Engineer: The target is pyrimidine 5'-nucleotidase, possibly a single domain of it: MAELIDKYFAKHLDLPWEEAVRLHKEYYTSYGLAIEGLVRHHQINPLEYNAEVDDALPLQDIIKPDPELRNLLEGIDKSKVKIWLFTNAYVTHAKRVVRLLGIEDLFDGLTYCDYSQIPLICKPHPDMYTKAMREAGVSDVEDCYFVGM

The starting design is a 63-residue minibinder: GKLRAVIYFGGKVREIEVDADDDVDDAEMTLKVLIKLLRVAKEIINSSPSTNPVLIIDMDFYF

In silico complex, binder last:
């Protein structure tokens, strides 16, 4: 993924490779993801970016079904919690990943970065966290488990 | 380096560190950390006397 993003920067902004890598890193550092910088400073269409970068990945050759992960999620007591995916990915990429992992049916829903909307609302923007809690039906942060890196 | 993952619930935090393996790609490493994190979360949830409405799994897909 990172190399495809660097190629996108080099191609679409007409940059030398080292400048594409630097600018990609600068936007990731400044905004939390590269597409935010591309939208803000270069008027890039987020849906066209997603088609050329995320959707262009050969994920069928990279991602295999993960029985250990599936068994683990199945072992969570769903009478106590519903399971919600929270991601900066666009919906097509996120669904494709969890489908290839063999776990899509175990999620009760997902909150994703909507690439059809400008300005983008994504992590770490506070509105992205508000969106996730609203969509998942969380009225009090004390009433949820949040797991992540 | 090291990767850090967290579980938040009820105002408490639990951290898990995993050594990064340079011979394993980022996607495989992300899944290994996620599995370790979810094992801990499963034990907490399943043994909890109270019901919490949502488990939010914060995951970005870098490959």
């Amino acid at each position: 993924m990172a190399e495809l993003i660097d190629k996108y920067f080099a191609k679409h902004l007409d940059l030398p490779w080292e400048e594409a890598v630097r600018l990609h890193k600068e936007y990731y550092t400044s905004y939390g993801l590269a597409i935010e910088g591309l939208v803000r400073h270069h008027q890039i269409n987020p849906l066209e970016y997603n088609a050329e970068v995320d959707d262009a990945l050969p994920l069928q050759d990279i991602i295999k079904p993960d029985p250990e992960l599936r068994n683990l999620l199945e072992g969570i007591d769903k009478s106590k919690v519903k399971i919600w995916l929270f991601t900066n990915a666009y919906v097509t990429h996120a669904k494709r990943v969890v489908r290839l992992l063999g776990i899509e049916d175990l999620f009760d829903g997902l909150t994703y970065c909507d690439y059809s909307q400008i300005p983008l609302i994504c992590k770490p923007h506070p509105d992205m966290y508000t969106k996730a809690m609203r969509e998942a039906g969380v009225s009090d942060v004390e009433d949820c488990y949040f797991v992540g890196m | 380096g090291k990767l850090r993952a967290v579980i938040y619930f009820g105002g408490k935090v639990r951290e898990i560190e995993v050594d990064a393996d340079d011979d394993v790609d980022d996607a495989e490493m992300t899944l290994k950390v996620l599995i370790k994190l979810l094992r801990v979360a499963k034990e907490i949830i399943n043994s909890s006397p109270s019901t919490n409405p949502v488990l939010i799994i914060d995951m970005d897909f870098y490959f």

How does it sit?

Analyst: The structures, and every verdict on whether binding rises, falls or holds, are computed rather than measured. The binder's first strand pairs with target Phe146 and Gly148, while its third runs between the target strands carrying Trp84 and Tyr145. Its helix lies against target Leu72 and Ile76, and its tail reaches target His93 and Val97.

Engineer: True or false: with binder Arg14 to Lys and Pro53 to Lys, predicted binding falls below that of the start.

Analyst: False; it is predicted to bind better, and this becomes the current lead. Position 14 has no steady target contact either way. Unlike proline, Lys53 can donate a backbone hydrogen bond, and it adds bonds to the backbones of target Lys80 and Glu142. Better strand pairing is a plausible cause, though the substitutions come together.

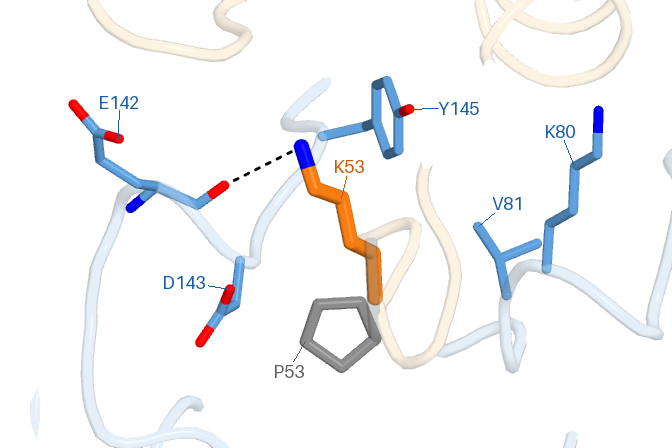
Binder Pro53 to Lys near target Lys80, Glu142 and Tyr145, with the old side chain gray, the new one orange and target residues blue. In every panel, a dashed line is a polar contact in that particular model; the text goes by what most predictions agree on, which may be fewer bonds.

Engineer: So if I introduce Ile7 to Thr and Ile45 to Val, does predicted binding go down?

Analyst: Yes, it drops. Thr7 still meets target Val147, but the shorter Val45 on the helix loses target Ile76. Both reduce hydrophobic surface, which may explain the loss.

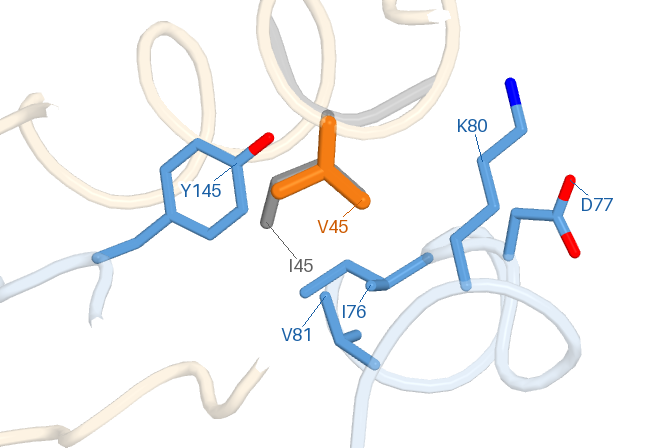
Binder Ile45 to Val near target Ile76, Val81 and Tyr145.

Engineer: Is the variant with Arg39 to Lys and Ser48 to Asp predicted to be a poorer binder than the current lead?

Analyst: No, an equivalent one, and a tie leaves the lead unchanged. Lys39 preserves the salt bridge to target Glu68. In the loop, Asp48 adds a hydrogen bond to target Tyr145 without evident benefit.

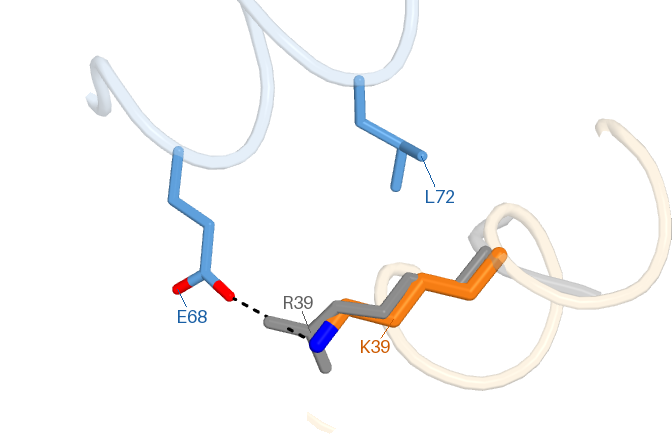
Binder Arg39 to Lys near target Glu68 and Leu72.

Engineer: Would Lys42 to Arg with Phe63 to Ala be preferred over the current lead?

Analyst: No; neither design is predicted to bind better. Arg42 keeps the same helix contacts. Ala63 gives up target Leu59, Ile63 and Val97 for His93, but binder Tyr62 takes over part of that hydrophobic patch, perhaps compensating.

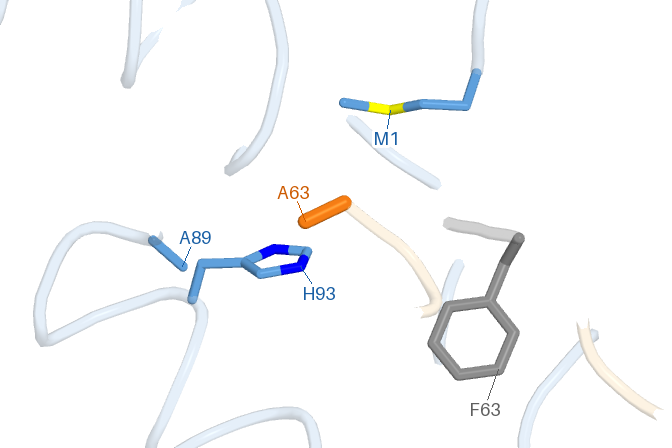
Binder Phe63 to Ala near target Met1 and His93, with the old binder overlaid on the new pose.

Engineer: True or false: Ile57 to Tyr with Phe61 to Asn weakens predicted binding.

Analyst: False; it is expected to bind just as well. Tyr57 retains the strand pairing and the contacts with target Phe107 and Val147. Asn61 leaves the pocket around target Leu85 and Val97 for Met149, so that ring appears dispensable.

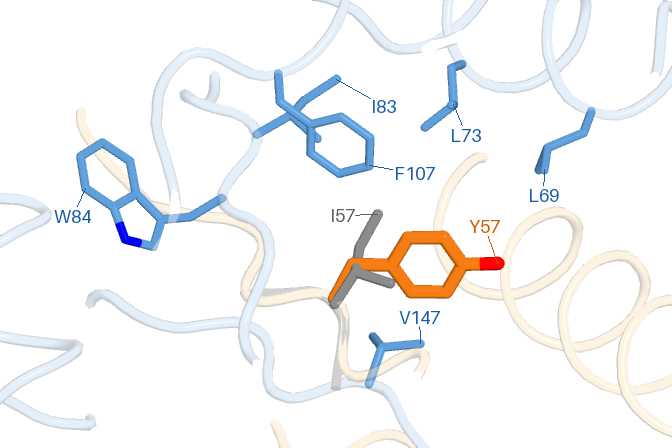
Binder Ile57 to Tyr near target Trp84, Phe107 and Val147.

Engineer: If I introduce Ala5 to Gln and Leu31 to Lys, does modelled binding go down?

Analyst: Yes, it drops. Gln5 stays against target Met149. On the helix, Lys31 trades hydrophobic contact with target Leu101 for a salt bridge to target Asp66. That may be a poor exchange, or glutamine may crowd the first strand.

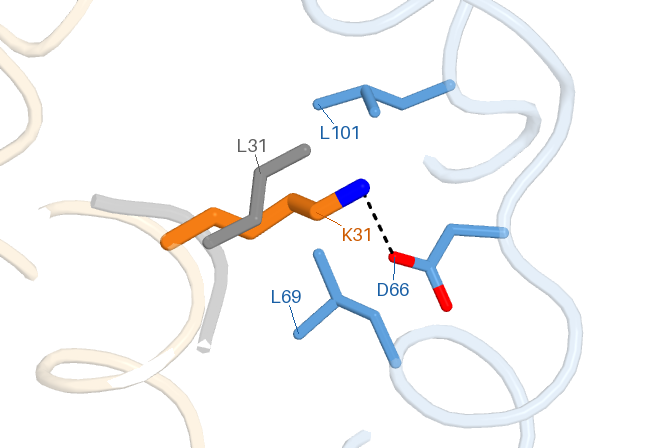
Binder Leu31 to Lys near target Asp66 and Leu101.

Engineer: Does Ile35 to Lys with Leu55 to Phe make a poorer predicted binder?

Analyst: No, an equivalent one. Lys35 still lies against target Leu69 and Leu72 and adds salt bridges to target Asp66 and Glu68. Phe55 reaches from the third strand to target Ile76 and Val81. The added contacts bring no clear advantage.

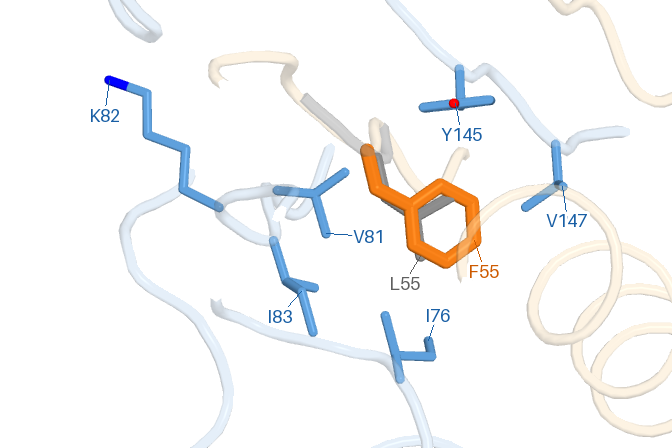
Binder Leu55 to Phe near target Ile76, Val81 and Tyr145.

Engineer: Would Lys42 to Asp with Phe63 to Arg be preferred?

Analyst: Yes, it is predicted to bind better and becomes the current lead. Arg63 leaves the hydrophobic patch, forming a salt bridge with target Asp54 and a hydrogen bond with target Tyr115. Asp42 loses target Leu72 and only grazes Gly75 and Ile76. The new polar contacts may help, but this step cannot separate the substitutions.

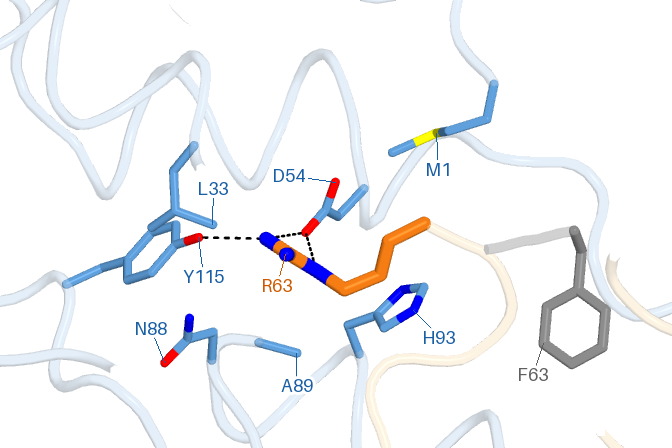
Binder Phe63 to Arg near target Asp54, His93 and Tyr115, with the old binder overlaid on the new pose.

Engineer: True or false: with Phe9 to Leu and Leu31 to Glu, predicted binding falls short of the current lead.

Analyst: True, it is predicted to bind far less well. Leu9 still touches target Tyr145, though without an aromatic ring. Glu31 loses target Leu101 and puts a negative charge beside target Asp66, so repulsion probably contributes.

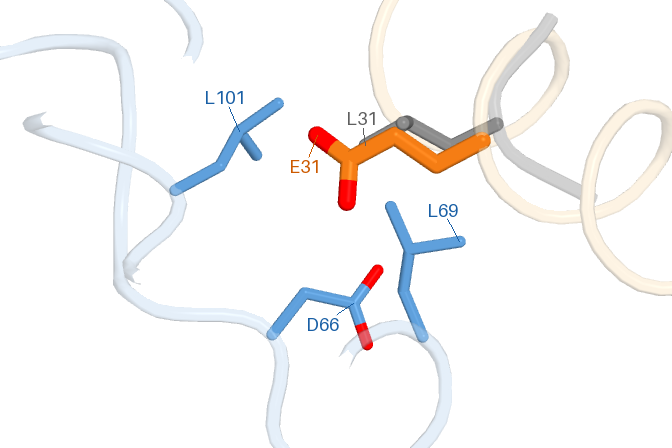
Binder Leu31 to Glu near target Asp66, Leu69 and Leu101.

Engineer: So if I introduce Thr30 to Ile and Ile56 to Val, does computed binding go down?

Analyst: Yes, it drops. Ile30 keeps target Met149, and Val56 keeps its strand pairing and its contacts with target Phe86, Cys144 and Phe146. The contacts don't explain this loss.

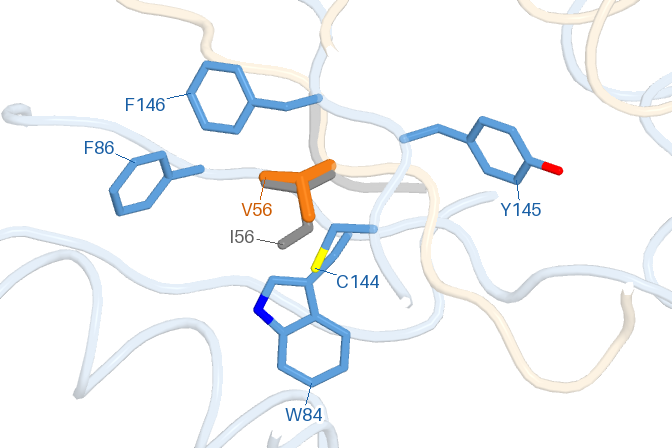
Binder Ile56 to Val near target Phe86, Cys144 and Phe146.

Engineer: Is the variant with Gly10 to Pro and Arg63 to Val expected to be a poorer binder?

Analyst: Yes, a poorer one. Val63 rests on target Asn88 and Ala89 but cannot make arginine's polar bonds. Pro10 settles against target Glu142 and Tyr145, yet may strain a loop that glycine leaves flexible.

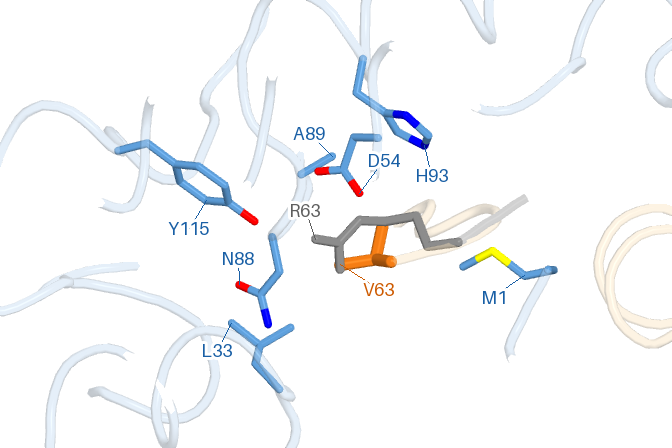
Binder Arg63 to Val near target Asp54, Asn88 and Ala89.

Engineer: Would Ala5 to Leu with Arg63 to Ala be preferred?

Analyst: No, the current lead is predicted to bind better. Ala63 loses the bonds to target Asp54 and Tyr115, and binder Tyr62 lets go of target Ile63, His93 and Val97. Leu5 adds bulk at target Met149. Either substitution could be responsible.

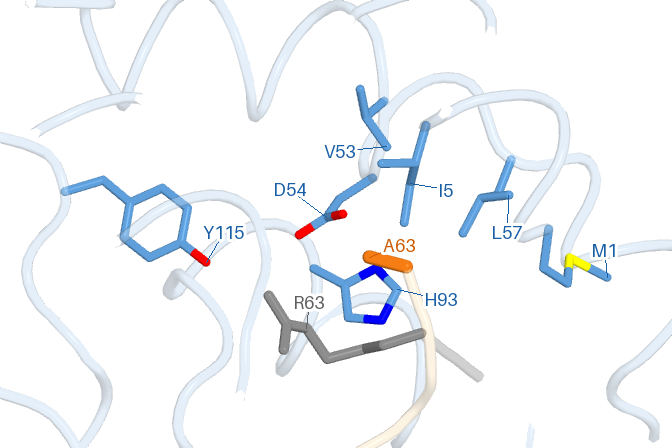
Binder Arg63 to Ala near target Asp54, His93 and Tyr115.

Engineer: True or false: Leu34 to Val with Ile45 to Met lowers predicted binding.

Analyst: False; it is modelled to bind just as well. Position 34 only brushes target Leu69 either way. Met45 loses target Lys80, keeps Val81 and Tyr145 and reaches Ile76, consistent with a site that suits larger hydrophobic side chains.

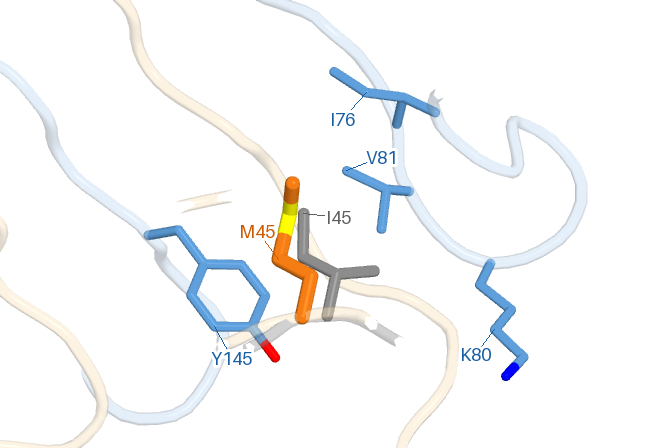
Binder Ile45 to Met near target Ile76, Val81 and Tyr145.

Engineer: If I introduce Leu55 to Ile and Arg63 to Ser, does predicted binding go down?

Analyst: No, it holds steady. Ser63 loses the salt bridge, while Ile55 gains target Val81, Ile83 and Val147. Either that packing compensates, or arginine matters less than its contacts suggest.

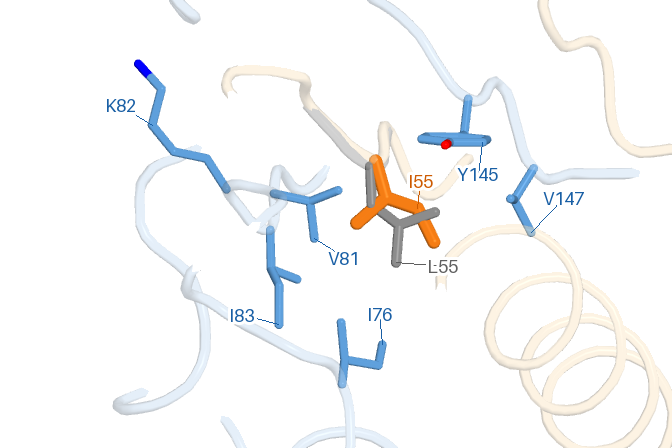
Binder Leu55 to Ile near target Val81, Ile83 and Val147.

Engineer: Does Met59 to Trp with Arg63 to Trp give a poorer modelled binder?

Analyst: No, an equivalent one. Trp59 keeps its backbone bonds and shifts from target Leu85 to Leu101 and Ile103. Trp63 covers target Leu59, Ile63 and Val97, as the original phenylalanine does. The tail seems able to trade polar contacts for hydrophobic ones.

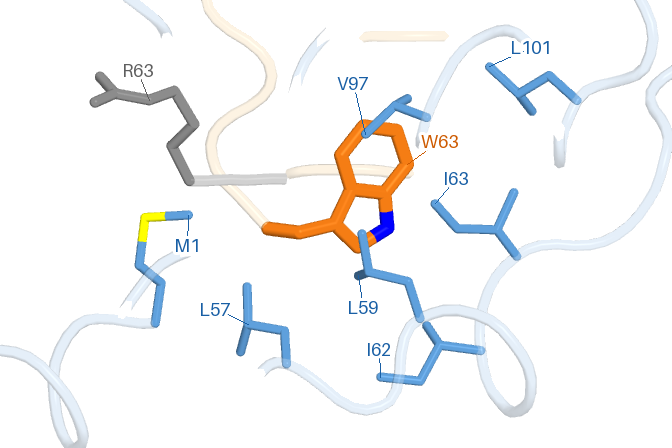
Binder Arg63 to Trp near target Leu59, Ile63 and Val97.

Engineer: Would Ala5 to Gly with Val40 to Ile be preferred?

Analyst: Yes, it is predicted to bind better and becomes the current lead. Gly5 eases off target Met149, and position 40 has no steady target contact before or after, so direct contacts don't explain it. Binder Leu38 gains target Val147 and binder Asp58 gains target Gly148, which suggests some resettling.

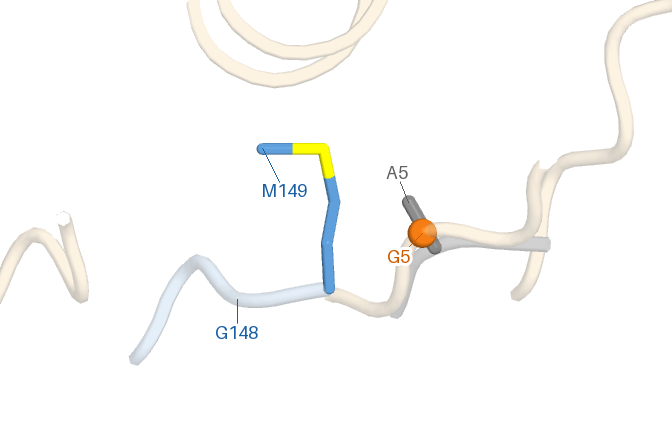
Binder Ala5 to Gly near target Gly148 and Met149.

Engineer: True or false: with Leu38 to Tyr and Met59 to Ser, predicted binding no longer matches the current lead.

Analyst: True, it is expected to bind less well. Tyr38 keeps leucine's contacts and adds target Leu69. Ser59 retains the backbone bonds but loses target Leu85 and Val98, possibly leaving a hydrophobic pocket unfilled.

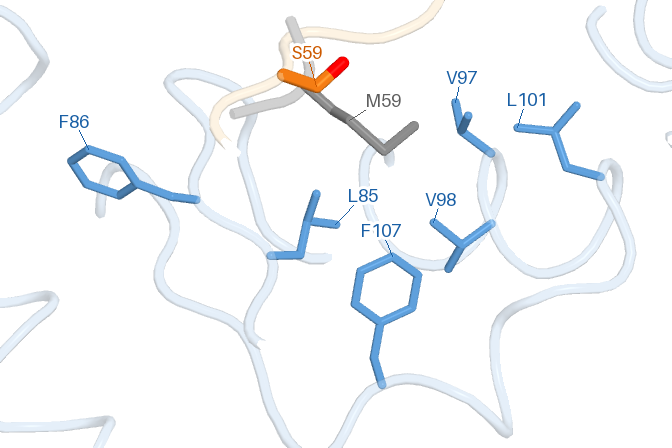
Binder Met59 to Ser near target Leu85, Phe86 and Val98.

Engineer: So if I introduce Leu38 to Met and Ile57 to Arg, does computed binding go down?

Analyst: Yes, it drops sharply. Both positions keep their partners, although binder Asn46 and Thr51 lose target Lys80. Arg57 brings a charge into the hydrophobic surroundings of target Phe107, and burying it is a likely cost.

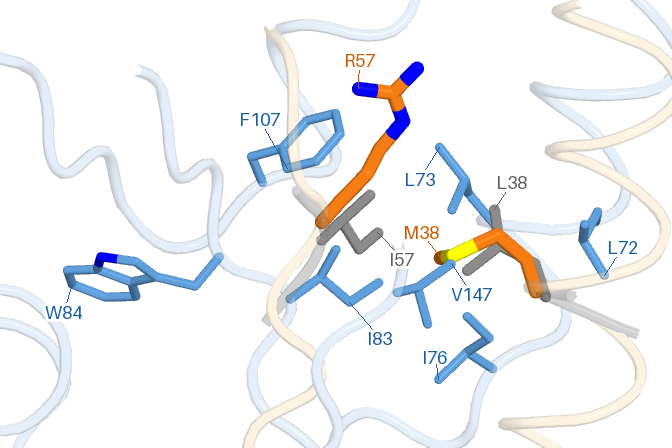
Binder Ile57 to Arg and Leu38 to Met near target Leu72, Phe107 and Val147.

Engineer: Is the variant with Asp42 to Tyr and Ile44 to Met predicted to be a poorer binder?

Analyst: Yes, a poorer one. Met44 keeps target Tyr145, and Tyr42 covers target Leu72, Gly75 and Ile76. However, binder Ile35 loses target Leu72 and binder Ile45 loses target Lys80, so the ring may displace the helix.

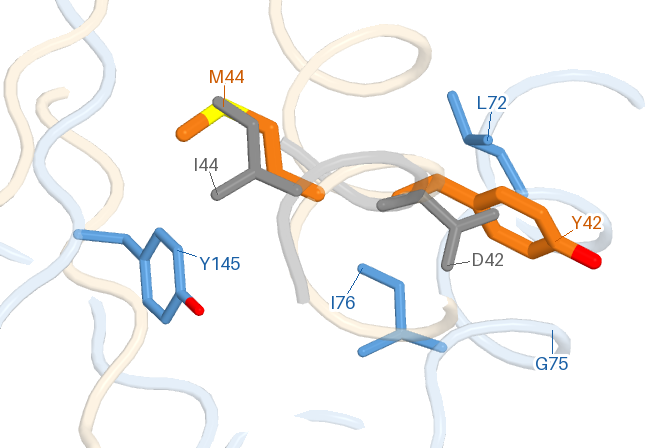
Binder Asp42 to Tyr and Ile44 to Met near target Leu72, Ile76 and Tyr145.

Engineer: Which design is best overall?

Analyst: The one carrying Ala5 to Gly, Arg14 to Lys, Val40 to Ile, Lys42 to Asp, Pro53 to Lys and Phe63 to Arg. Its interface is modelled with confidence, and it is predicted to bind far better than the start: GKLRGVIYFGGKVKEIEVDADDDVDDAEMTLKVLIKLLRIADEIINSSPSTNKVLIIDMDFYR

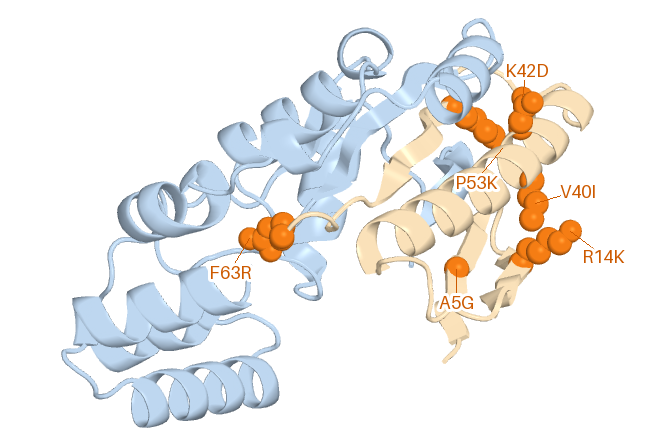
The final complex, with the target pale blue, the binder pale orange and side chains that differ from the start as orange spheres.

Engineer: What does this target want from a binder?

Analyst: Every step pairs substitutions, so single-position preferences are inferences. The predictions favor backbone pairing through binder positions 6, 8 and 53 to 59, with lysine over proline at 53. They favor hydrophobic side chains at 7, 31, 45, 55 and 59, isoleucine at 56, and a bulky uncharged residue at 57. Binder Asp58 and Asp60 pair with target Lys123, though neither is varied, and either arginine or lysine at 39 serves target Glu68.

Small residues are favored at binder positions 5 and 42, specifically glycine and aspartate. Arg63 suits target Asp54, but designs with serine or tryptophan there can match it. The predictions argue against bulk at 5, valine at 45, serine at 59 and, most strongly, an acid at 31 beside target Asp66 or a buried charge at 57.